Student: Which surface does this nanobody cover on its target, an AraC family transcriptional regulator?

The target sequence: MSDTAAWIDLHDDDTGPLVVGRAGTQVNHDTAPHSHRRGQLIGCRRGVLSVGADTGHWVIPARHAIWLPPGRPHSSRMHGPFTGWSLYVAGPACQSLPDSPCTVAVSPLLWEAALRCAERANALPDPVQDRLAGVILDELRSMVPRPLGLPMPSDARLLRIARGLLADPARRQSLQAWAGWAALSPRTLSRRFVAETSLSFTAWTQRVRLLRSLEWLADGQSVTQVALDLGYDSVSAFIALFKRELGRTPAAYFGRQAPADRRMPSKLT

The starting nanobody: QVQLVESGGGLVQVGGSLRLSCVVSGSTGRIDGIGWYRQAPGKRREMVADIILGDDLMYAGSVKGRFTISRDNAKKTSYLQMNNVKPEDTGVYYCRLFSRGIYWGQGTQVTVSS

Computed backbone of the complex, before any changes:
């Protein structure tokens, strides 16, 4: 039985503490699609986690977390050794929290509260745990989503195009060529893509490149190779995009991850 | 470590046929795409054929109707059947896997002669 399976069993019990946590490090671990009754917040200290669902693809780099509402089917893939934590929020406490998955930046307060919560994993409810949960819930209610999610279209023909771009983000194909391949008119493709994803086709494609870059850099690819594999004409163009969207150069972002937390367990359990 | 090994390249006459194979080894996790790219002398590497998640097929316009990509999941092998080859098909053919990242094989030479 994997550590992930044990977490799932624990996380379907709404009668325990309002918030239950786990922390650790895992390597090369993917989870199959699953769901659970508690909402989940997965925070990253080192590495990158990709989370997939029917409605989207989310990437969780260092100092970020993904919120997964109760009952939402999802799968995950780890890139590089992943160090982080998971919080599971009882269903009744989720009513004031976002109704759809989102990636958020993790405040220093939430980070330390999550670690303390993980140290108390499987504890019965008590006043100390309840106060800690209160702090965590207050932080969760004030979360501001980050543009590290990729909404997926639901129309089958648009989804074919989205999958094609995910498979090869460097692909240089006109809107007309994509529309032809998926049996759509160019106007229909353009209008429907915005309607279904809230992003223009161009903005969506740039988001794919950003998310792929996070995954590939975490897997150990060089900045130069990532820029080439994403189809940029120069490394400088890629670095400029990355810095614009994430606030730091790729080298700074991955070369200066948060120091190892000495309270973090050696694996996620 | 993921490795891709191409085979089946060589000399083929115009109008002839050739079948390329790419064997995938190592731990890949879920594969999001597998395909074939080629590079002719003095040109950029270009997509030839690709199998995308959900088994959608994509072909370059220059090879559509002549080339067929397929895979055998049990053997972890991708195939490119090249029929009615033309001199323009000459180049180095690379297998490309997209999963946790992008992986390339070392390439196999295809030379079309008259």
């Amino acid at each position: 039985m994997s550590d992930t399976a044990a977490w799932i069993d624990l996380h379907d019990d709404d009668t325990g503490p309002l918030v239950v946590g786990r922390a650790g490090t895992q390597v090369n671990h993917d989870t199959a699609p699953h769901s659970h009754r508690r909402g989940q917040l997965i925070g990253c200290r080192r590495g990158v986690l990709s989370v997939g669902a029917d409605t989207g693809h989310w990437v969780i780099p260092a100092r970020h977390a993904i919120w997964l509402p109760p009952g939402r089917p999802h799968s995950s893939r780890m890139h590089g050794p992943f160090t982080g934590w998971s919080l599971y929020v009882a269903g009744p406490a989720c009513q004031s929290l976002p109704d759809s998955p989102c990636t958020v930046a993790v405040s220093p307060l939430l980070w330390e509260a999550a670690l303390r919560c993980a140290e108390r994993a499987n504890a019965l409810p008590d006043p100390v745990q309840d106060r800690l949960a209160g702090v965590i819930l207050d932080e969760l209610r004030s979360m501001v989503p980050r543009p590290l999610g990729l909404p997926m279209p639901s129309d089958a023909r648009l989804l074919r195009i989205a999958r094609g771009l995910l498979a090869d983000p460097a692909r240089r194909q006109s809107l007309q060529a994509w529309a032809g391949w998926a049996a759509l008119s160019p106007r229909t493709l353009s209008r429907r893509f915005v309607a279904e994803t809230s992003l223009s086709f161009t903005a969506w494609t740039q988001r794919v490149r950003l998310l792929r870059s996070l995954e590939w850099l975490a897997d150990g690819q060089s900045v130069t190779q990532v820029a080439l594999d994403l189809g940029y004409d120069s490394v400088s163009a890629f670095i400029a995009l990355f810095k614009r969207e994430l606030g730091r150069t790729p080298a700074a972002y991955f070369g200066r991850q948060a120091p190892a937390d000495r309270r973090m367990p050696s694996k996620l359990t | 470590q993921v490795q891709l090994v191409e085979s089946g390249g060589g000399l083929v006459q115009v109008g002839g046929s050739l079948r390329l194979s790419c064997v995938v080894s190592g731990s890949t996790g879920r594969i999001d795409g597998i395909g074939w790219y080629r590079q002719a002398p003095g040109k950029r590497r270009e997509m030839v054929a690709d199998i995308i998640l959900g088994d959608d097929l994509m072909y370059a316009g220059s090879v559509k109707g002549r080339f067929t990509i397929s895979r055998d999941n049990a053997k972890k092998t991708s195939y490119l059947q090249m029929n009615n080859v033309k001199p323009e098909d000459t180049g180095v053919y690379y297998c490309r896997l997209f999963s946790r990242g992008i992986y390339w094989g070392q390439g196999t030479q295809v030379t079309v002669s008259s």

Tutor: Mostly a helical surface, where the target's arginines lie among tryptophans W178, W181 and W216, along with a loop bearing D168 and R171 and a strand patch around R77. Numbering runs sequentially along each chain, not by an antibody scheme. Every structure and binding verdict here comes from computation, not experiment.

Student: Taking the starting design as the parent, how does R96I in CDR3 affect the favourability of binding?

Tutor: It is predicted to go down. The binder's R96 forms a salt bridge with target D168 and a hydrogen bond to the backbone of A167. An isoleucine side chain can do neither, which may be why no reliable pose emerges.

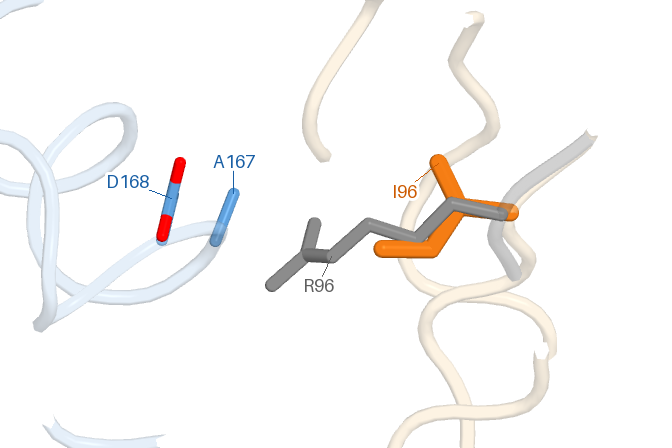
R96I overlaid on the parent's pose near target A167 and D168, with the old side chain gray, the new one orange and target residues blue. Here and below, any dashes link polar atoms that lie close in one sampled model; the discussion ignores those that don't recur across predictions.

Student: Is L53F in CDR2 expected to keep, gain or lose binding?

Tutor: It is likely to gain, and becomes the parent. Leucine only grazes target R163, whereas phenylalanine rests against both R163 and L166. The larger ring seems to reach surface that leucine leaves uncovered, although the binder's I52 loses contact with target G164.

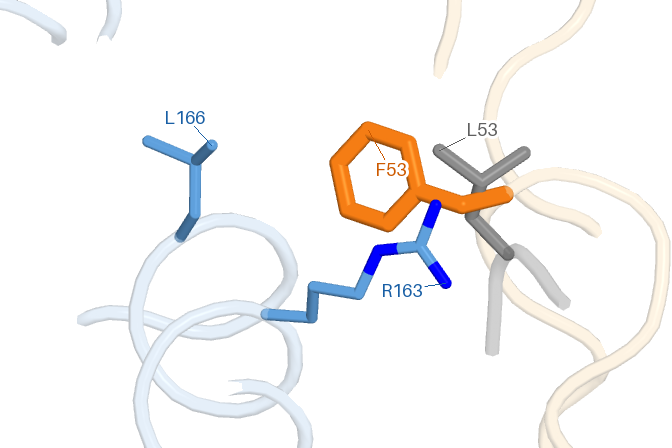
L53F beside target R163 and L166.

Student: Where does R100K in CDR3 land relative to the parent?

Tutor: Below it in predicted binding. The binder's R100 pairs with target D30, lies against N28 and R77, and hydrogen bonds to N28 and the M78 backbone. With lysine, the placement becomes uncertain. It keeps the charge, so arginine's broad, multiple-donor tip probably matters.

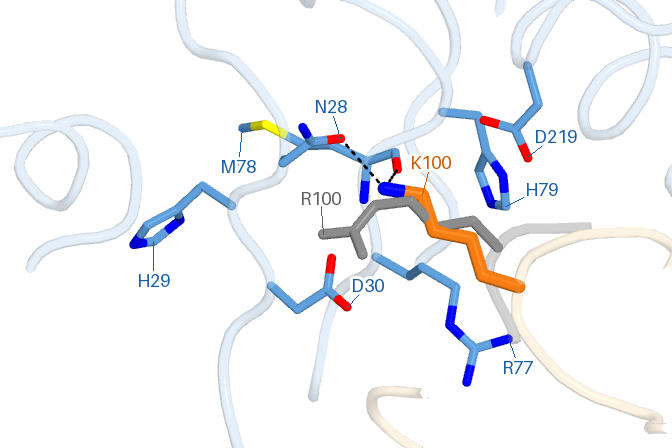
R100K among target N28, D30, R77 and M78.

Student: Does I102D, also in CDR3, make the binder less sticky?

Tutor: Yes, far less sticky in the prediction. The binder's I102 sits against target W216 and D229, while aspartate yields no trustworthy pose. It plausibly gives up hydrophobic contact while putting one negative charge beside another.

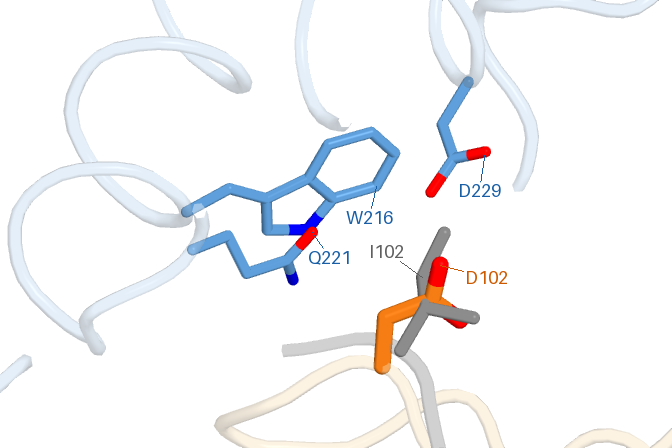
I102D near target W216 and D229.

Student: Evaluate R100P: better binder, worse or equivalent?

Tutor: A much worse binder, as modelled, with no settled pose. Proline cannot reproduce arginine's salt bridge to target D30 or its side-chain hydrogen bonds, and may also distort the loop.

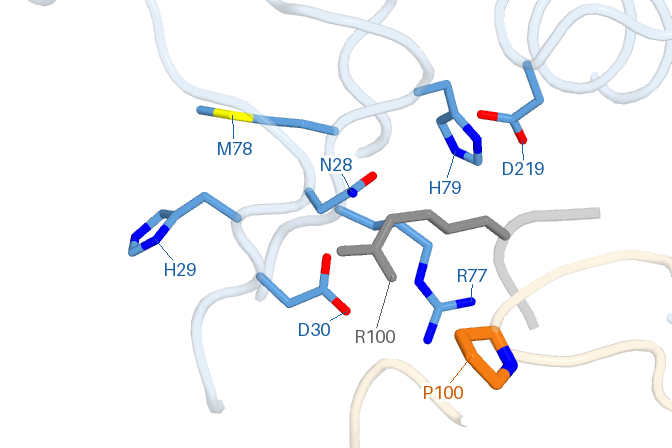
R100P overlaid on the parent's pose near target N28, D30, R77 and M78.

Student: What does F53E do to the favourability of binding?

Tutor: The computed favourability falls, and the pose is unresolved. Glutamate might look like a partner for target R163, but the ring it replaces covers both that residue and L166. I infer that nonpolar contact is worth more here than an opposite charge.

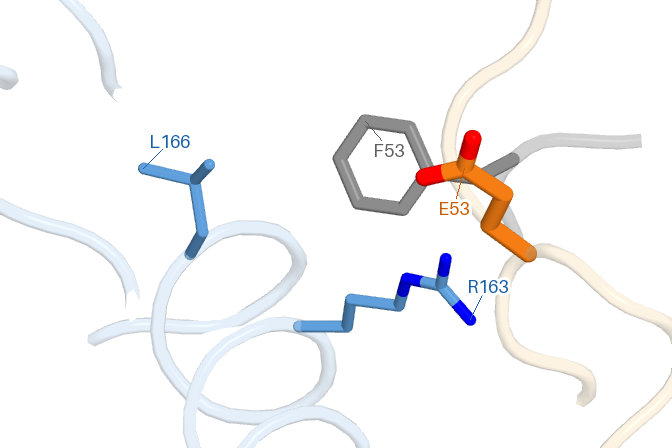
F53E beside target R163 and L166.

Student: Should R30P in CDR1 keep, gain or lose binding?

Tutor: It is likely to lose binding. The binder's R30 makes backbone hydrogen bonds to target D30 and R77. Proline removes a like charge near R77, but it restricts the backbone and has no amide hydrogen to donate. That could explain why no dependable pose is found.

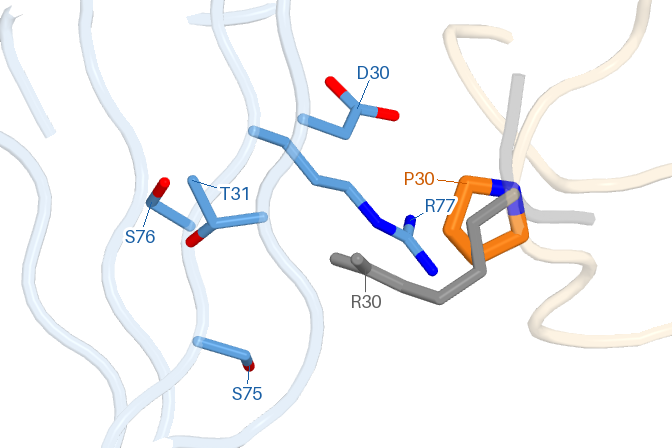
R30P near target D30 and R77.

Student: Where does I52W in CDR2 land against the parent?

Tutor: Far below it, by prediction. The binder's I52 fits against target R163 and A167, and tryptophan leaves the docking uncertain. Its bulky rings may not fit so close to the helix.

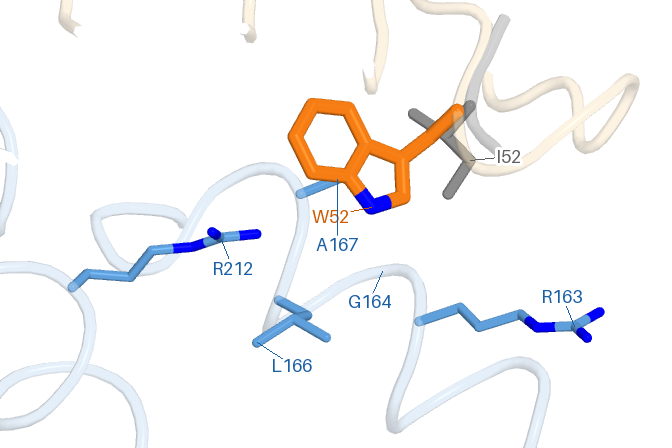
I52W beside target R163, G164 and A167.

Student: Does F53Y make the binder less sticky?

Tutor: No, it is predicted to be about equally sticky, so the parent stays. Tyrosine keeps the ring contacts with target R163 and L166 and adds a hydrogen bond to R212, while the binder's R44 loses a salt bridge to target D233. The shared ring appears to be what counts.

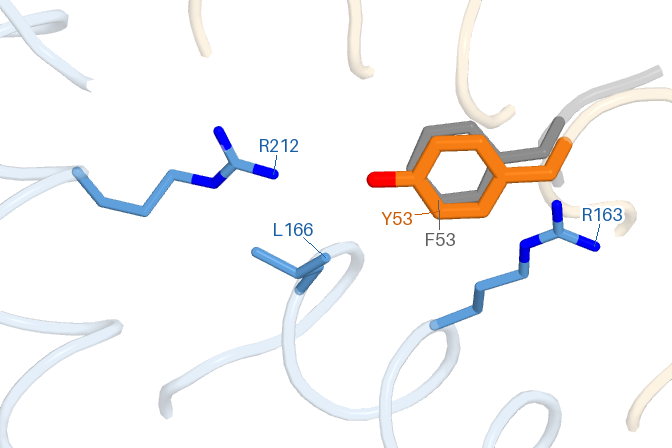
F53Y with target R163, L166 and R212.

Student: Is the R100Y candidate better, worse or equivalent?

Tutor: A far worse binder in the model, lacking a credible pose. Tyrosine offers bulk and a hydroxyl, but no charge for target D30. With lysine and proline also falling short, the site seems to favor arginine's combination of charge, reach and hydrogen bonding.

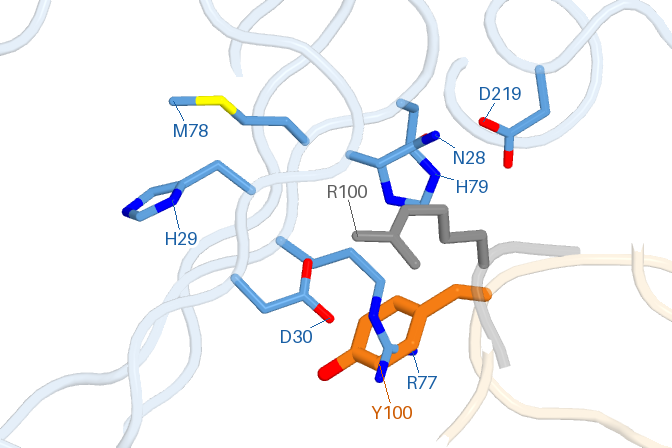
R100Y overlaid on the parent's pose near target N28, D30, R77 and M78.

Student: How is the favourability of binding affected by Y59D in CDR2?

Tutor: It is essentially unaffected in the prediction, and the edit is not kept. Neither residue touches the target consistently. Elsewhere, the binder's Y37 gains packing against target D168, while its R96 loses the bond to A167 and its F98 loses contact with R212, with little net effect.

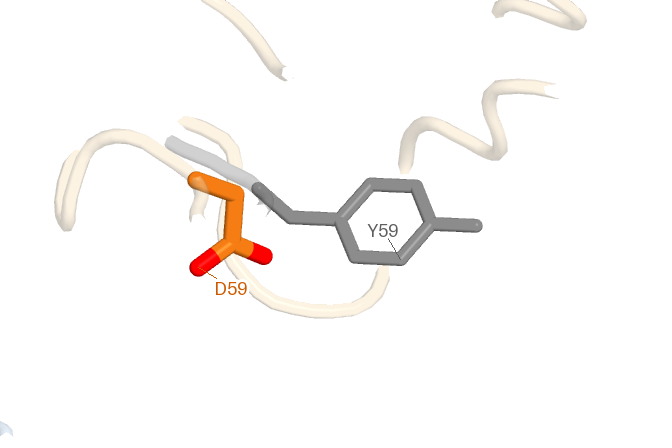
Y59D, with no target residue close enough to draw.

Student: Is F98I in CDR3 expected to keep, gain or lose binding?

Tutor: It is expected to gain a great deal, and becomes the parent. Phenylalanine contacts target A167 and R212, whereas isoleucine lies against D168 and W216. The binder's S99 gains a backbone hydrogen bond to W216, and its I52 and D56 pick up target G164 and W181, respectively. Its Y37 loses a hydrogen bond to D168, and its R44 moves away from target R172 and D233. The smaller, branched side chain may let the loops settle more snugly.

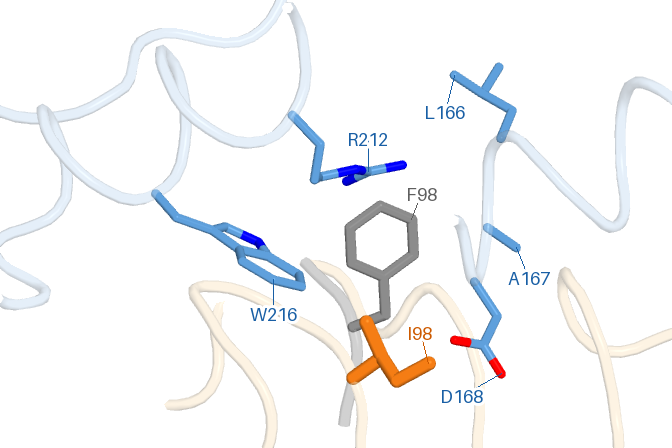
F98I among target A167, D168, R212 and W216.

Student: Where does D50E in CDR2 land relative to this parent?

Tutor: Below it in computed binding. Both acids pair with target R171 and sit near the like-charged D168, so those contacts do not explain the drop. The binder's D56 stops packing against target R160, suggesting that the extra length may nudge the loop.

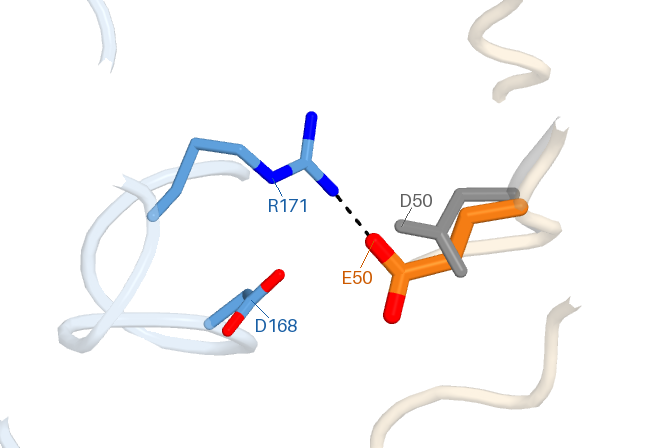
D50E near target D168 and R171.

Student: Does the binder become less sticky with I102L?

Tutor: Yes, much less, as predicted. Leucine keeps contact with target W216 but not D229. In CDR1, the binder's R30 stops packing against target R77, and its D32 loses both A167 and a salt bridge to R212. New contacts, from binder Y37 to target D168 and binder M58 to target Q173, apparently cannot compensate. Isoleucine's shape seems to matter beyond its hydrophobicity.

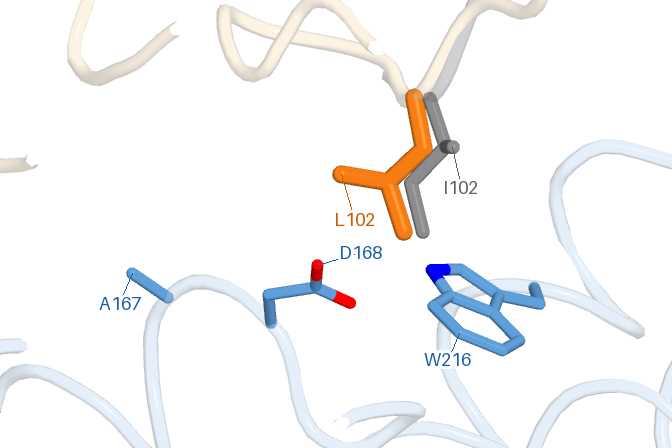
I102L near target A167, D168 and W216, with the parent overlaid on the new pose.

Student: Evaluate G33A in CDR1: better, worse or equivalent?

Tutor: A better predicted binder, so the edit is kept. Glycine has no lasting contact, and alanine just brushes target A167. The binder's I52 gains contact with target W181, and its R100 bonds to the M78 backbone while nearing the like-charged R77. Its Y103 loses a hydrogen bond to target Q221. So light a touch hardly explains the gain, though alanine may also steady the loop.

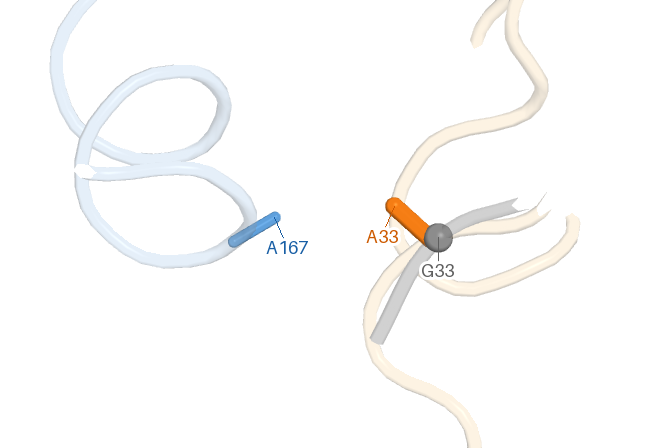
G33A beside target A167.

Student: Which design is best overall?

Tutor: The one carrying L53F, F98I and G33A. It is predicted to bind far better than the start, with a confidently modelled interface.

Its sequence: QVQLVESGGGLVQVGGSLRLSCVVSGSTGRIDAIGWYRQAPGKRREMVADIIFGDDLMYAGSVKGRFTISRDNAKKTSYLQMNNVKPEDTGVYYCRLISRGIYWGQGTQVTVSS

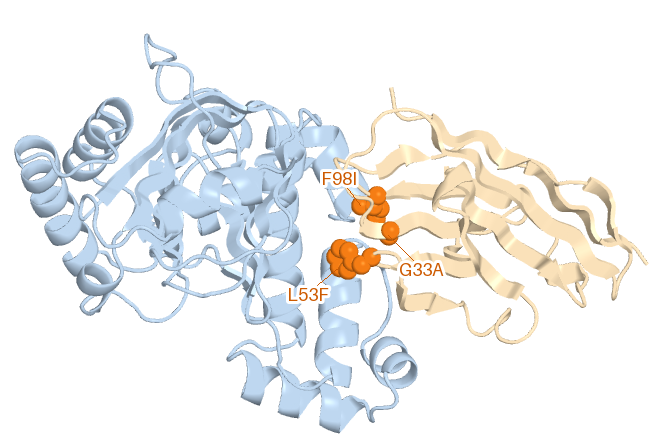
The whole final complex, with the target pale blue, the binder pale orange and side chains that differ from the start as orange spheres.

Student: What does this target want from a binder?

Tutor: The predictions favor closely fitted hydrophobic side chains: an aromatic ring at binder position 53 against target R163 and L166, isoleucines at 98 and 102 against W216, isoleucine at 52 by G164 and W181, and alanine over glycine at 33.

They also favor specific charged residues: the binder's D50 for target R171, its R96 for D168, and its R100, which in the final model pairs with target D219 and bonds to the M78 backbone. The binder's D32, D55 and D56 meet further target arginines, though their contributions are untested.

They disfavor acids at binder positions 53 and 102, tryptophan at 52, and proline at 30 or 100. Even the conservative D50E, R100K and I102L weaken predicted binding, so shape appears to matter alongside charge and hydrophobicity.